The starting design is a nanobody that lies against a largely helical patch of its target, a hemerythrin-like domain-containing protein from Alphaproteobacteria. Structures and outcomes here are all computed, so every change in binding is a prediction rather than a measurement.

Target sequence: MMAISIQSKGFDMSNLTVSDVGVERFNKDHQRLLFYIEEFTRLSARFRLRTPFPDEWDQMDGIFVRLEKYTRVHFKEEEQAMAKRGYPTLPDHHAQHQQLINVLADLRLKVKRREFQAIGAVKSFLQEWITNHINHTDTQYGPYFKTETSRLSPQGRSESLSRFNRI

Starting nanobody, numbered sequentially along the chain: QVQLQESGGGSVQAGGSLRLSCVASGSGVSILPMDWYRQAPGKQRELVAGISSRGDTIYGDFVKGRFTISRDNAKNTVYLQMDSLKPEDTAVYYCAALGVTDYGTYNDYWGHGTQVTVSS

Computed backbone of the complex, before any changes:
Amino acid sequence: MMAISIQSKGFDMSNLTVSDVGVERFNKDHQRLLFYIEEFTRLSARFRLRTPFPDEWDQMDGIFVRLEKYTRVHFKEEEQAMAKRGYPTLPDHHAQHQQLINVLADLRLKVKRREFQAIGAVKSFLQEWITNHINHTDTQYGPYFKTETSRLSPQGRSESLSRFNRI
Amino acid sequence: QVQLQESGGGSVQAGGSLRLSCVASGSGVSILPMDWYRQAPGKQRELVAGISSRGDTIYGDFVKGRFTISRDNAKNTVYLQMDSLKPEDTAVYYCAALGVTDYGTYNDYWGHGTQVTVSS
């Protein structure tokens, strides 16, 4: 019997990497965002050789719904934490977050409208956008969190999990 | 973790019929969309037919109503009924389950292929 793990083509799923931003909670959030992006990318890999079935369009929309909700919560929490630490360019960081949310909403509409030609553009945007934002913008806030870690309450982990459970 | 096994290929005269089967085994196979592809020597692999777990179907343009895909989820088997066969249908036919996810990774699973030969 032939091996069941034979790869059919060099699909570029595992090239997504993100930098350590210096805050473990946000590093975990970034890994979760990558998980949703990878989920979309895996599903879209089916469509190199055929168009999506109706339920596959619905699956893509469901991934977008979860990604959008998670992103909004994550950005809000980043900005609140940065504000507590006096991050000097928070308004610029917030503006990048709003731009990214707006583009994500526009791309989701293309998926809801089942615009097949848009699937490649959506994949490219998700892969490039999140890694570039994290790697070039989020990595700048890490130094502002190092002086605060000795004073933080130990209870933040369970509150964090609680708010994601509502999604 | 998914294994696909085709059967039913062979030789037939133009105008004849064949029924291909693909048995899937492994975790979660009953919820997978399943496809048939074909590849003739020197040509690119092309979609013949696909079927979702709910029974929605798609067909390659060249099929023109001659082939029918179906599935029996109780047996984890997908069928391709091929009628009105033409010499141009001569190819290796592959069963596939593409983009199957497993613990943060994904794999494409292909059967070994079954030869269909249509003589004029």

The binder's Pro33, Ser52 and Ile58 gather around target Phe53, which sits in a loop. Binder Asp35 forms a salt bridge with target Arg50, framework residues Tyr37 and Trp110 cover target Leu49, and CDR3 runs along the helix carrying Arg42 and Arg46. Replacements are always in the binder, and each candidate is built on and compared with the baseline, the best design so far.

The first candidate is S52V+L98F. Ser52 in CDR2 rests against target Phe53, while Leu98 in CDR3 contacts Arg46 and hydrogen-bonds to it through the backbone. Predicted binding is sharply reduced, and no reliable binding mode emerges. The larger side chains may crowd the interface, but neither can be singled out.

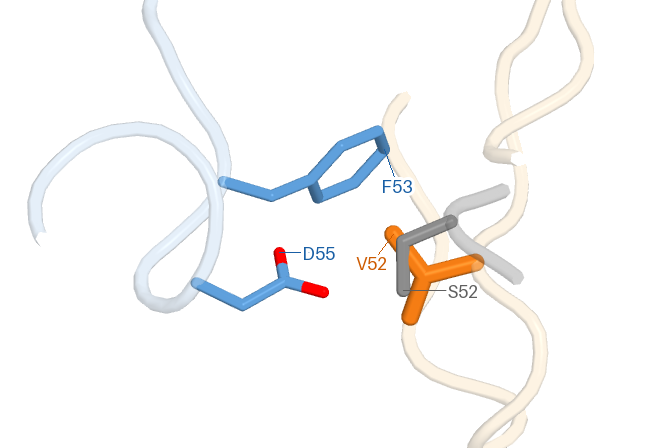
S52V beside target Phe53 and Asp55, with the old side chain gray, the new one orange and target residues blue. Here and below, any dashes link polar atoms that lie close in one sampled model; the text follows the consensus of the predictions, so the two can differ.

L98Y+D108S changes that same leucine and removes CDR3's salt bridge from Asp108 to target Arg48. The modelled interface improves greatly, making this the baseline. Tyr98 lies against Arg46, and Ser108 has no lasting contact. The nanobody shifts, bringing its Tyr106 onto target Leu43 and Ile63 and its Asp56 onto Phe53. This new hydrophobic contact may explain the gain, though the credit belongs to the pair.

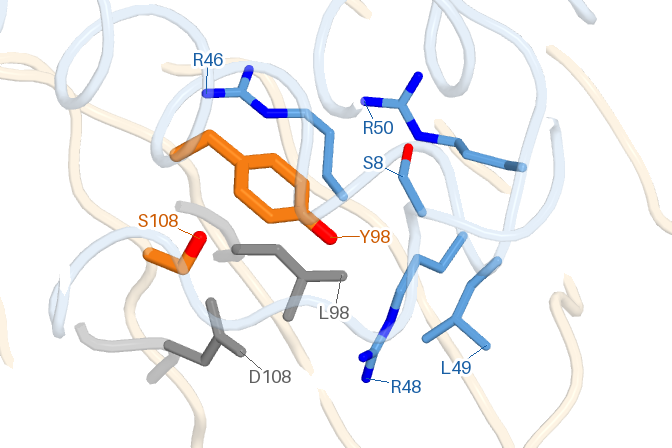
L98Y+D108S with target Arg46, Arg48, Leu49 and Arg50.

S52N+Y98E replaces the serine on target Phe53 and the tyrosine on Arg46. It is expected to be a weaker binder. Asn52 adds a hydrogen bond to target Asp55, and Glu98 pairs with Arg50, but the pose moves and binder Asp35 loses its own bridge to that arginine. Glu98 also approaches target Glu56, so it may simply trade one salt bridge for another while adding repulsion.

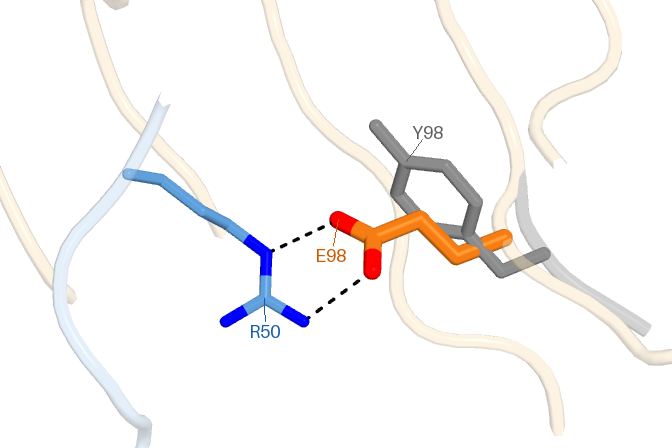
Y98E near target Arg50, with the old binder laid onto the new pose.

Y98L+Y106F alters the tyrosine on target Arg46 and the one touching Glu39, Leu43, Gln59 and Ile63. Predicted binding is essentially unchanged, so the baseline stays. Leu98 only grazes the target, while binder Asp35 gains a bridge to Arg46. Phe106 keeps most of the old contacts, suggesting that the hydroxyl is dispensable here.

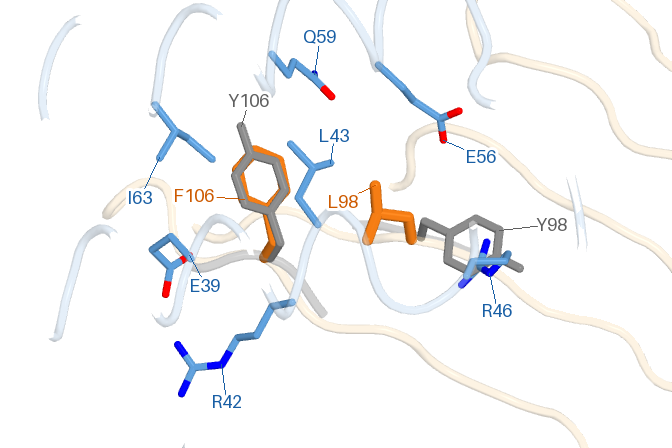
Y98L+Y106F among target Glu39, Leu43, Arg46, Gln59 and Ile63.

Y98L+Y106S starts from the same tyrosines, this time removing the ring at 106. The pair is predicted to be tolerated, without displacing the baseline. Ser106 loses steady contact, but in a shifted pose the backbones of binder Leu98 and Gly99 hydrogen-bond to target Arg46. These bonds may compensate for the missing ring.

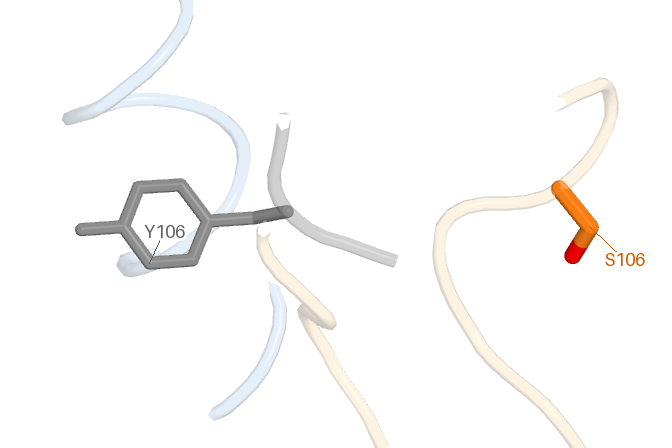
Y106S, with the old binder laid onto the new pose and no target residue close enough to draw.

P33R+I58R changes Pro33 in CDR1, now just brushing target Glu56, and Ile58 in CDR2, which leans on Phe53. This is predicted to be severely damaging, leaving no dependable pose. Added bulk and positive charge near target Arg46 and Arg50 are plausible causes.

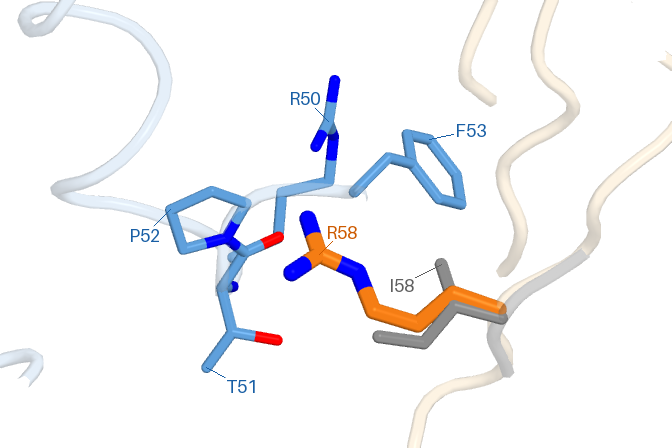
I58R near target Arg50, Thr51, Pro52 and Phe53, with the variant laid onto the earlier pose.

I51V shortens a CDR2 residue that hardly reaches target Phe53. Predicted binding holds steady, and Ile51 stays. Valine is just as peripheral, so there is probably little to gain or lose.

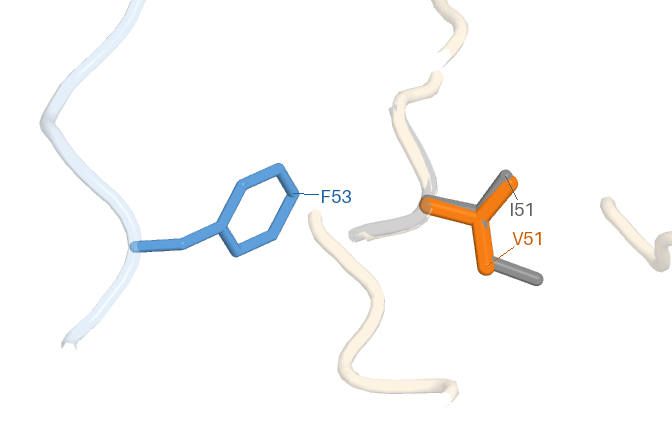
I51V near target Phe53, with the old binder laid onto the new pose.

I58K puts lysine in place of the isoleucine against target Phe53. The candidate is expected to be a stronger binder and becomes the baseline. Lys58 keeps that contact and adds a hydrogen bond to target Thr51. Its hydrocarbon stem probably stands in for isoleucine while the amine reaches the loop.

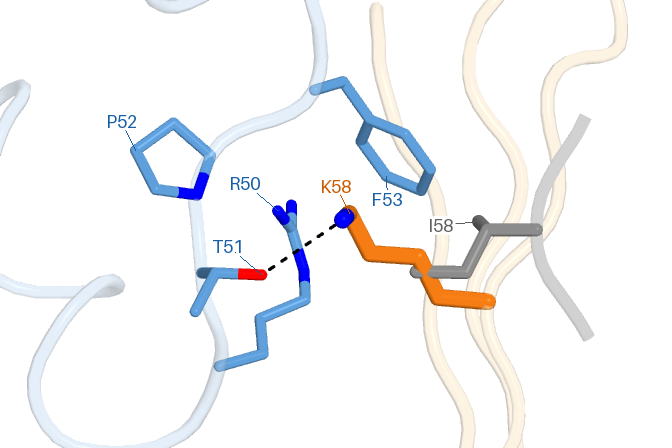
I58K beside target Arg50, Thr51, Pro52 and Phe53.

V100I enlarges a CDR3 residue with no persistent target contact. The modelled interface is about as good as before, and Val100 stays. Isoleucine does not engage the target either, which likely explains the indifference.

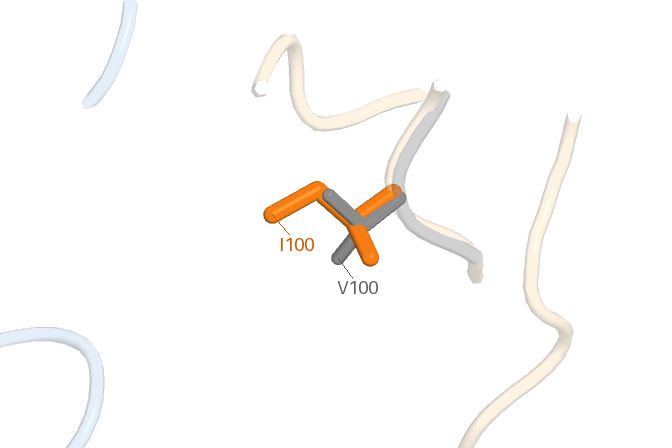
V100I, with no target residue close enough to draw.

P33S replaces the proline, which in this baseline touches target Phe53 and Glu56. The modelled interface deteriorates. Yet Ser33 keeps Phe53 and hydrogen-bonds to Arg50 and Glu56, while the pose shifts and binder Tyr98 meets target Leu43. These contacts do not explain the loss.

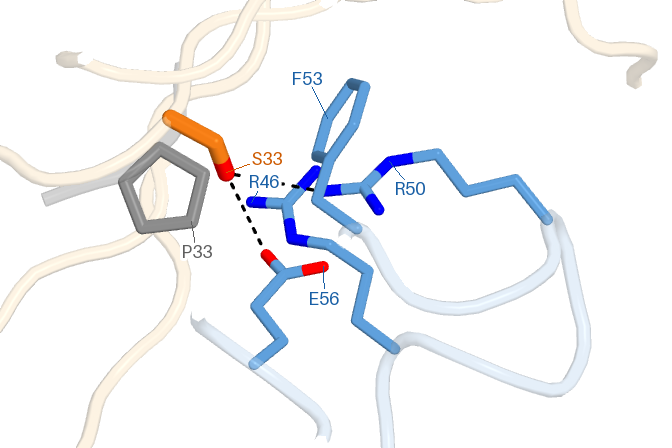
P33S with target Arg46, Arg50, Phe53 and Glu56.

P33S+Y98L combines that change beside target Phe53 and Glu56 with replacement of the tyrosine on Arg46. Predicted binding is improved, and both replacements enter the baseline. Ser33 makes the same hydrogen bonds, and Leu98 nestles among target Leu43, Arg46, Phe47 and Glu56. Binder Asp35 bridges to Arg46, and binder Leu32 and Tyr106 make new contacts with target Gln59. Since serine alone was unfavorable, leucine makes the difference in this setting, perhaps by fitting where tyrosine is too bulky once Ser33 is engaged.

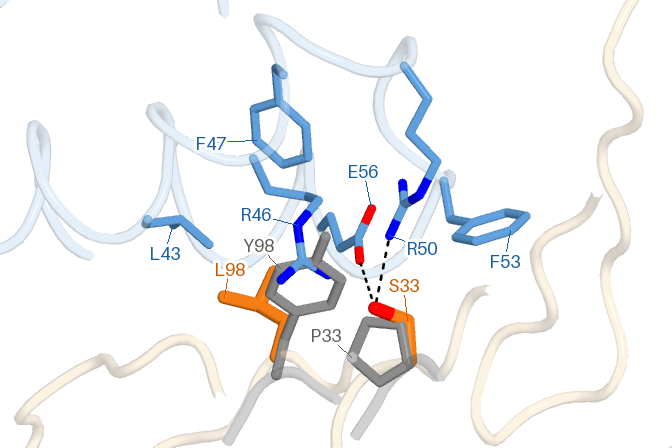
P33S+Y98L with target Leu43, Arg46, Phe47, Arg50, Phe53 and Glu56.

D56E lengthens the CDR2 aspartate that touches target Phe53. It is predicted to be tolerated, and the baseline stands. Glu56 of the binder also reaches target Pro54, apparently too small an addition to matter.

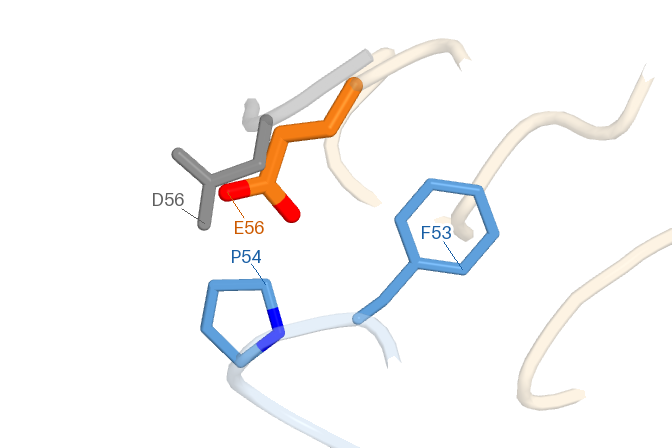
D56E beside target Phe53 and Pro54.

S52V+D56K changes two CDR2 residues that both contact target Phe53. It is expected to be a much weaker binder, with no trustworthy pose. Val52 also featured in an earlier collapse, so its branched side chain is a suspect, although it is never tested alone.

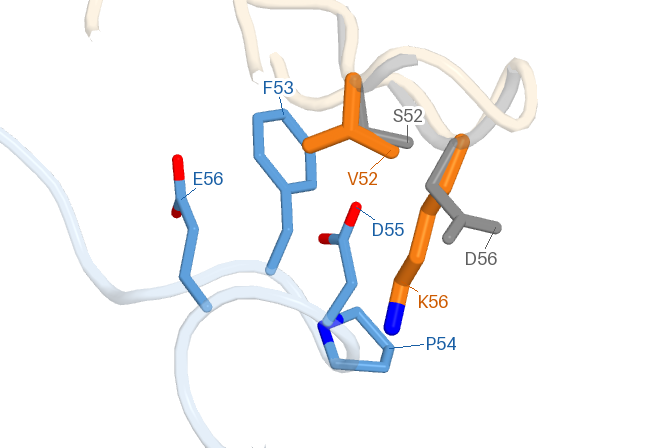
S52V+D56K near target Phe53, Pro54, Asp55 and Glu56, with the variant laid onto the earlier pose.

D56N removes the charge from the same aspartate on target Phe53. Predicted binding barely moves, and Asp56 is kept. Asparagine preserves the contact, suggesting that negative charge matters little at this position.

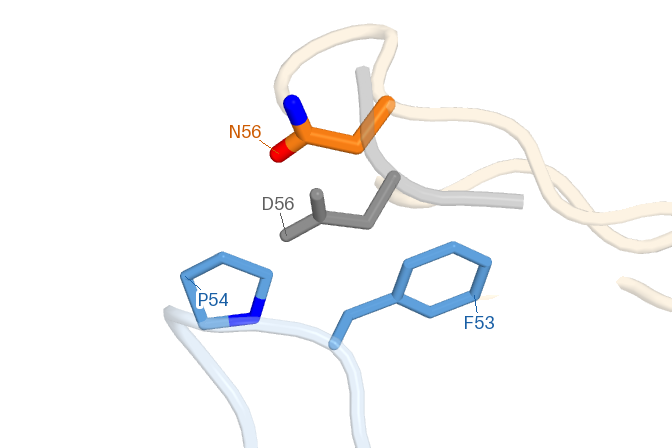
D56N beside target Phe53 and Pro54.

A96Y+L98D replaces Ala96, at the base of CDR3 and scarcely touching target Arg46, and the leucine among Leu43, Arg46, Phe47 and Glu56. The modelled interface deteriorates badly. Tyr96 contacts Arg46 and Asp98 forms a salt bridge with it, but Asp98 gives up the hydrophobic contacts and sits near target Glu56. Binder Ser108 loses a hydrogen bond to Arg46, and the recently gained Gln59 contacts disappear. An acid in a partly greasy site probably hurts, and Tyr96 may add crowding.

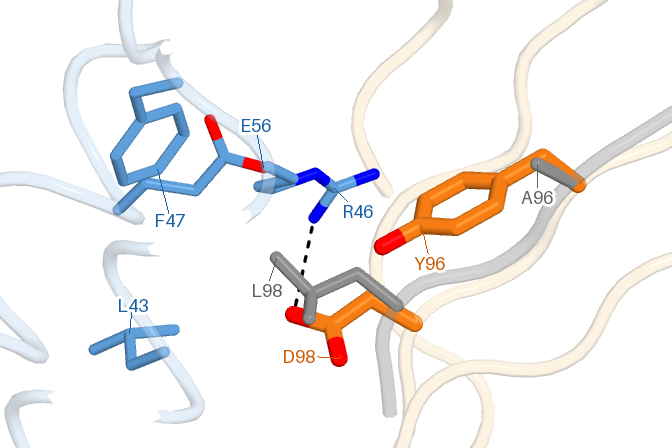
A96Y+L98D with target Leu43, Arg46, Phe47 and Glu56.

S33D+L98M changes the serine bonded to target Arg50 and Glu56, along with that same leucine. The pair is predicted to be damaging. Asp33 bridges to Arg50 but lies close to Glu56, and Met98 retains only Leu43. Repulsion, looser packing or both could be responsible.

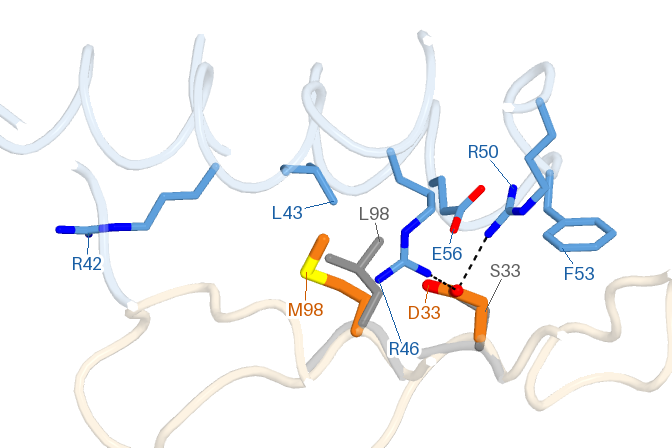
S33D+L98M near target Leu43, Arg46, Arg50, Phe53 and Glu56, with the old binder laid onto the new pose.

The best design overall carries P33S+I58K+D108S, with position 98 back at its original leucine. It has a confidently modelled interface and is expected to be a much stronger binder than the start.

Final nanobody: QVQLQESGGGSVQAGGSLRLSCVASGSGVSILSMDWYRQAPGKQRELVAGISSRGDTKYGDFVKGRFTISRDNAKNTVYLQMDSLKPEDTAVYYCAALGVTDYGTYNSYWGHGTQVTVSS

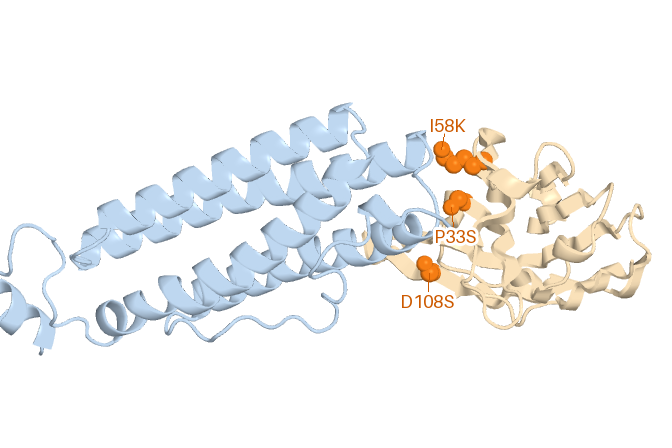
The final complex, with the target pale blue, the binder pale orange and side chains that differ from the start as orange spheres.

For this target, the predictions favor a small polar serine at binder position 33, bonding to target Arg50 and Glu56, provided that leucine at 98 fills the site by Leu43 and Phe47. They favor lysine at 58, spanning target Phe53 and Thr51. The best design also keeps Ser52 against Phe53, Asp35 paired with Arg46 and Arg50, Ser108 bonded to Arg46, and Tyr37 and Trp110 over Leu49. Binder Tyr106 makes broad contact, though its ring proved expendable in one earlier combination, and positions 51, 56 and 100 accept conservative changes.

The predictions disfavor acids at 33 or 98, where a salt bridge to a target arginine comes with closeness to target Glu56. Valine at 52 and arginines at 33 and 58 also look risky. All of these were tested only in pairs, so the warnings apply most firmly to those combinations.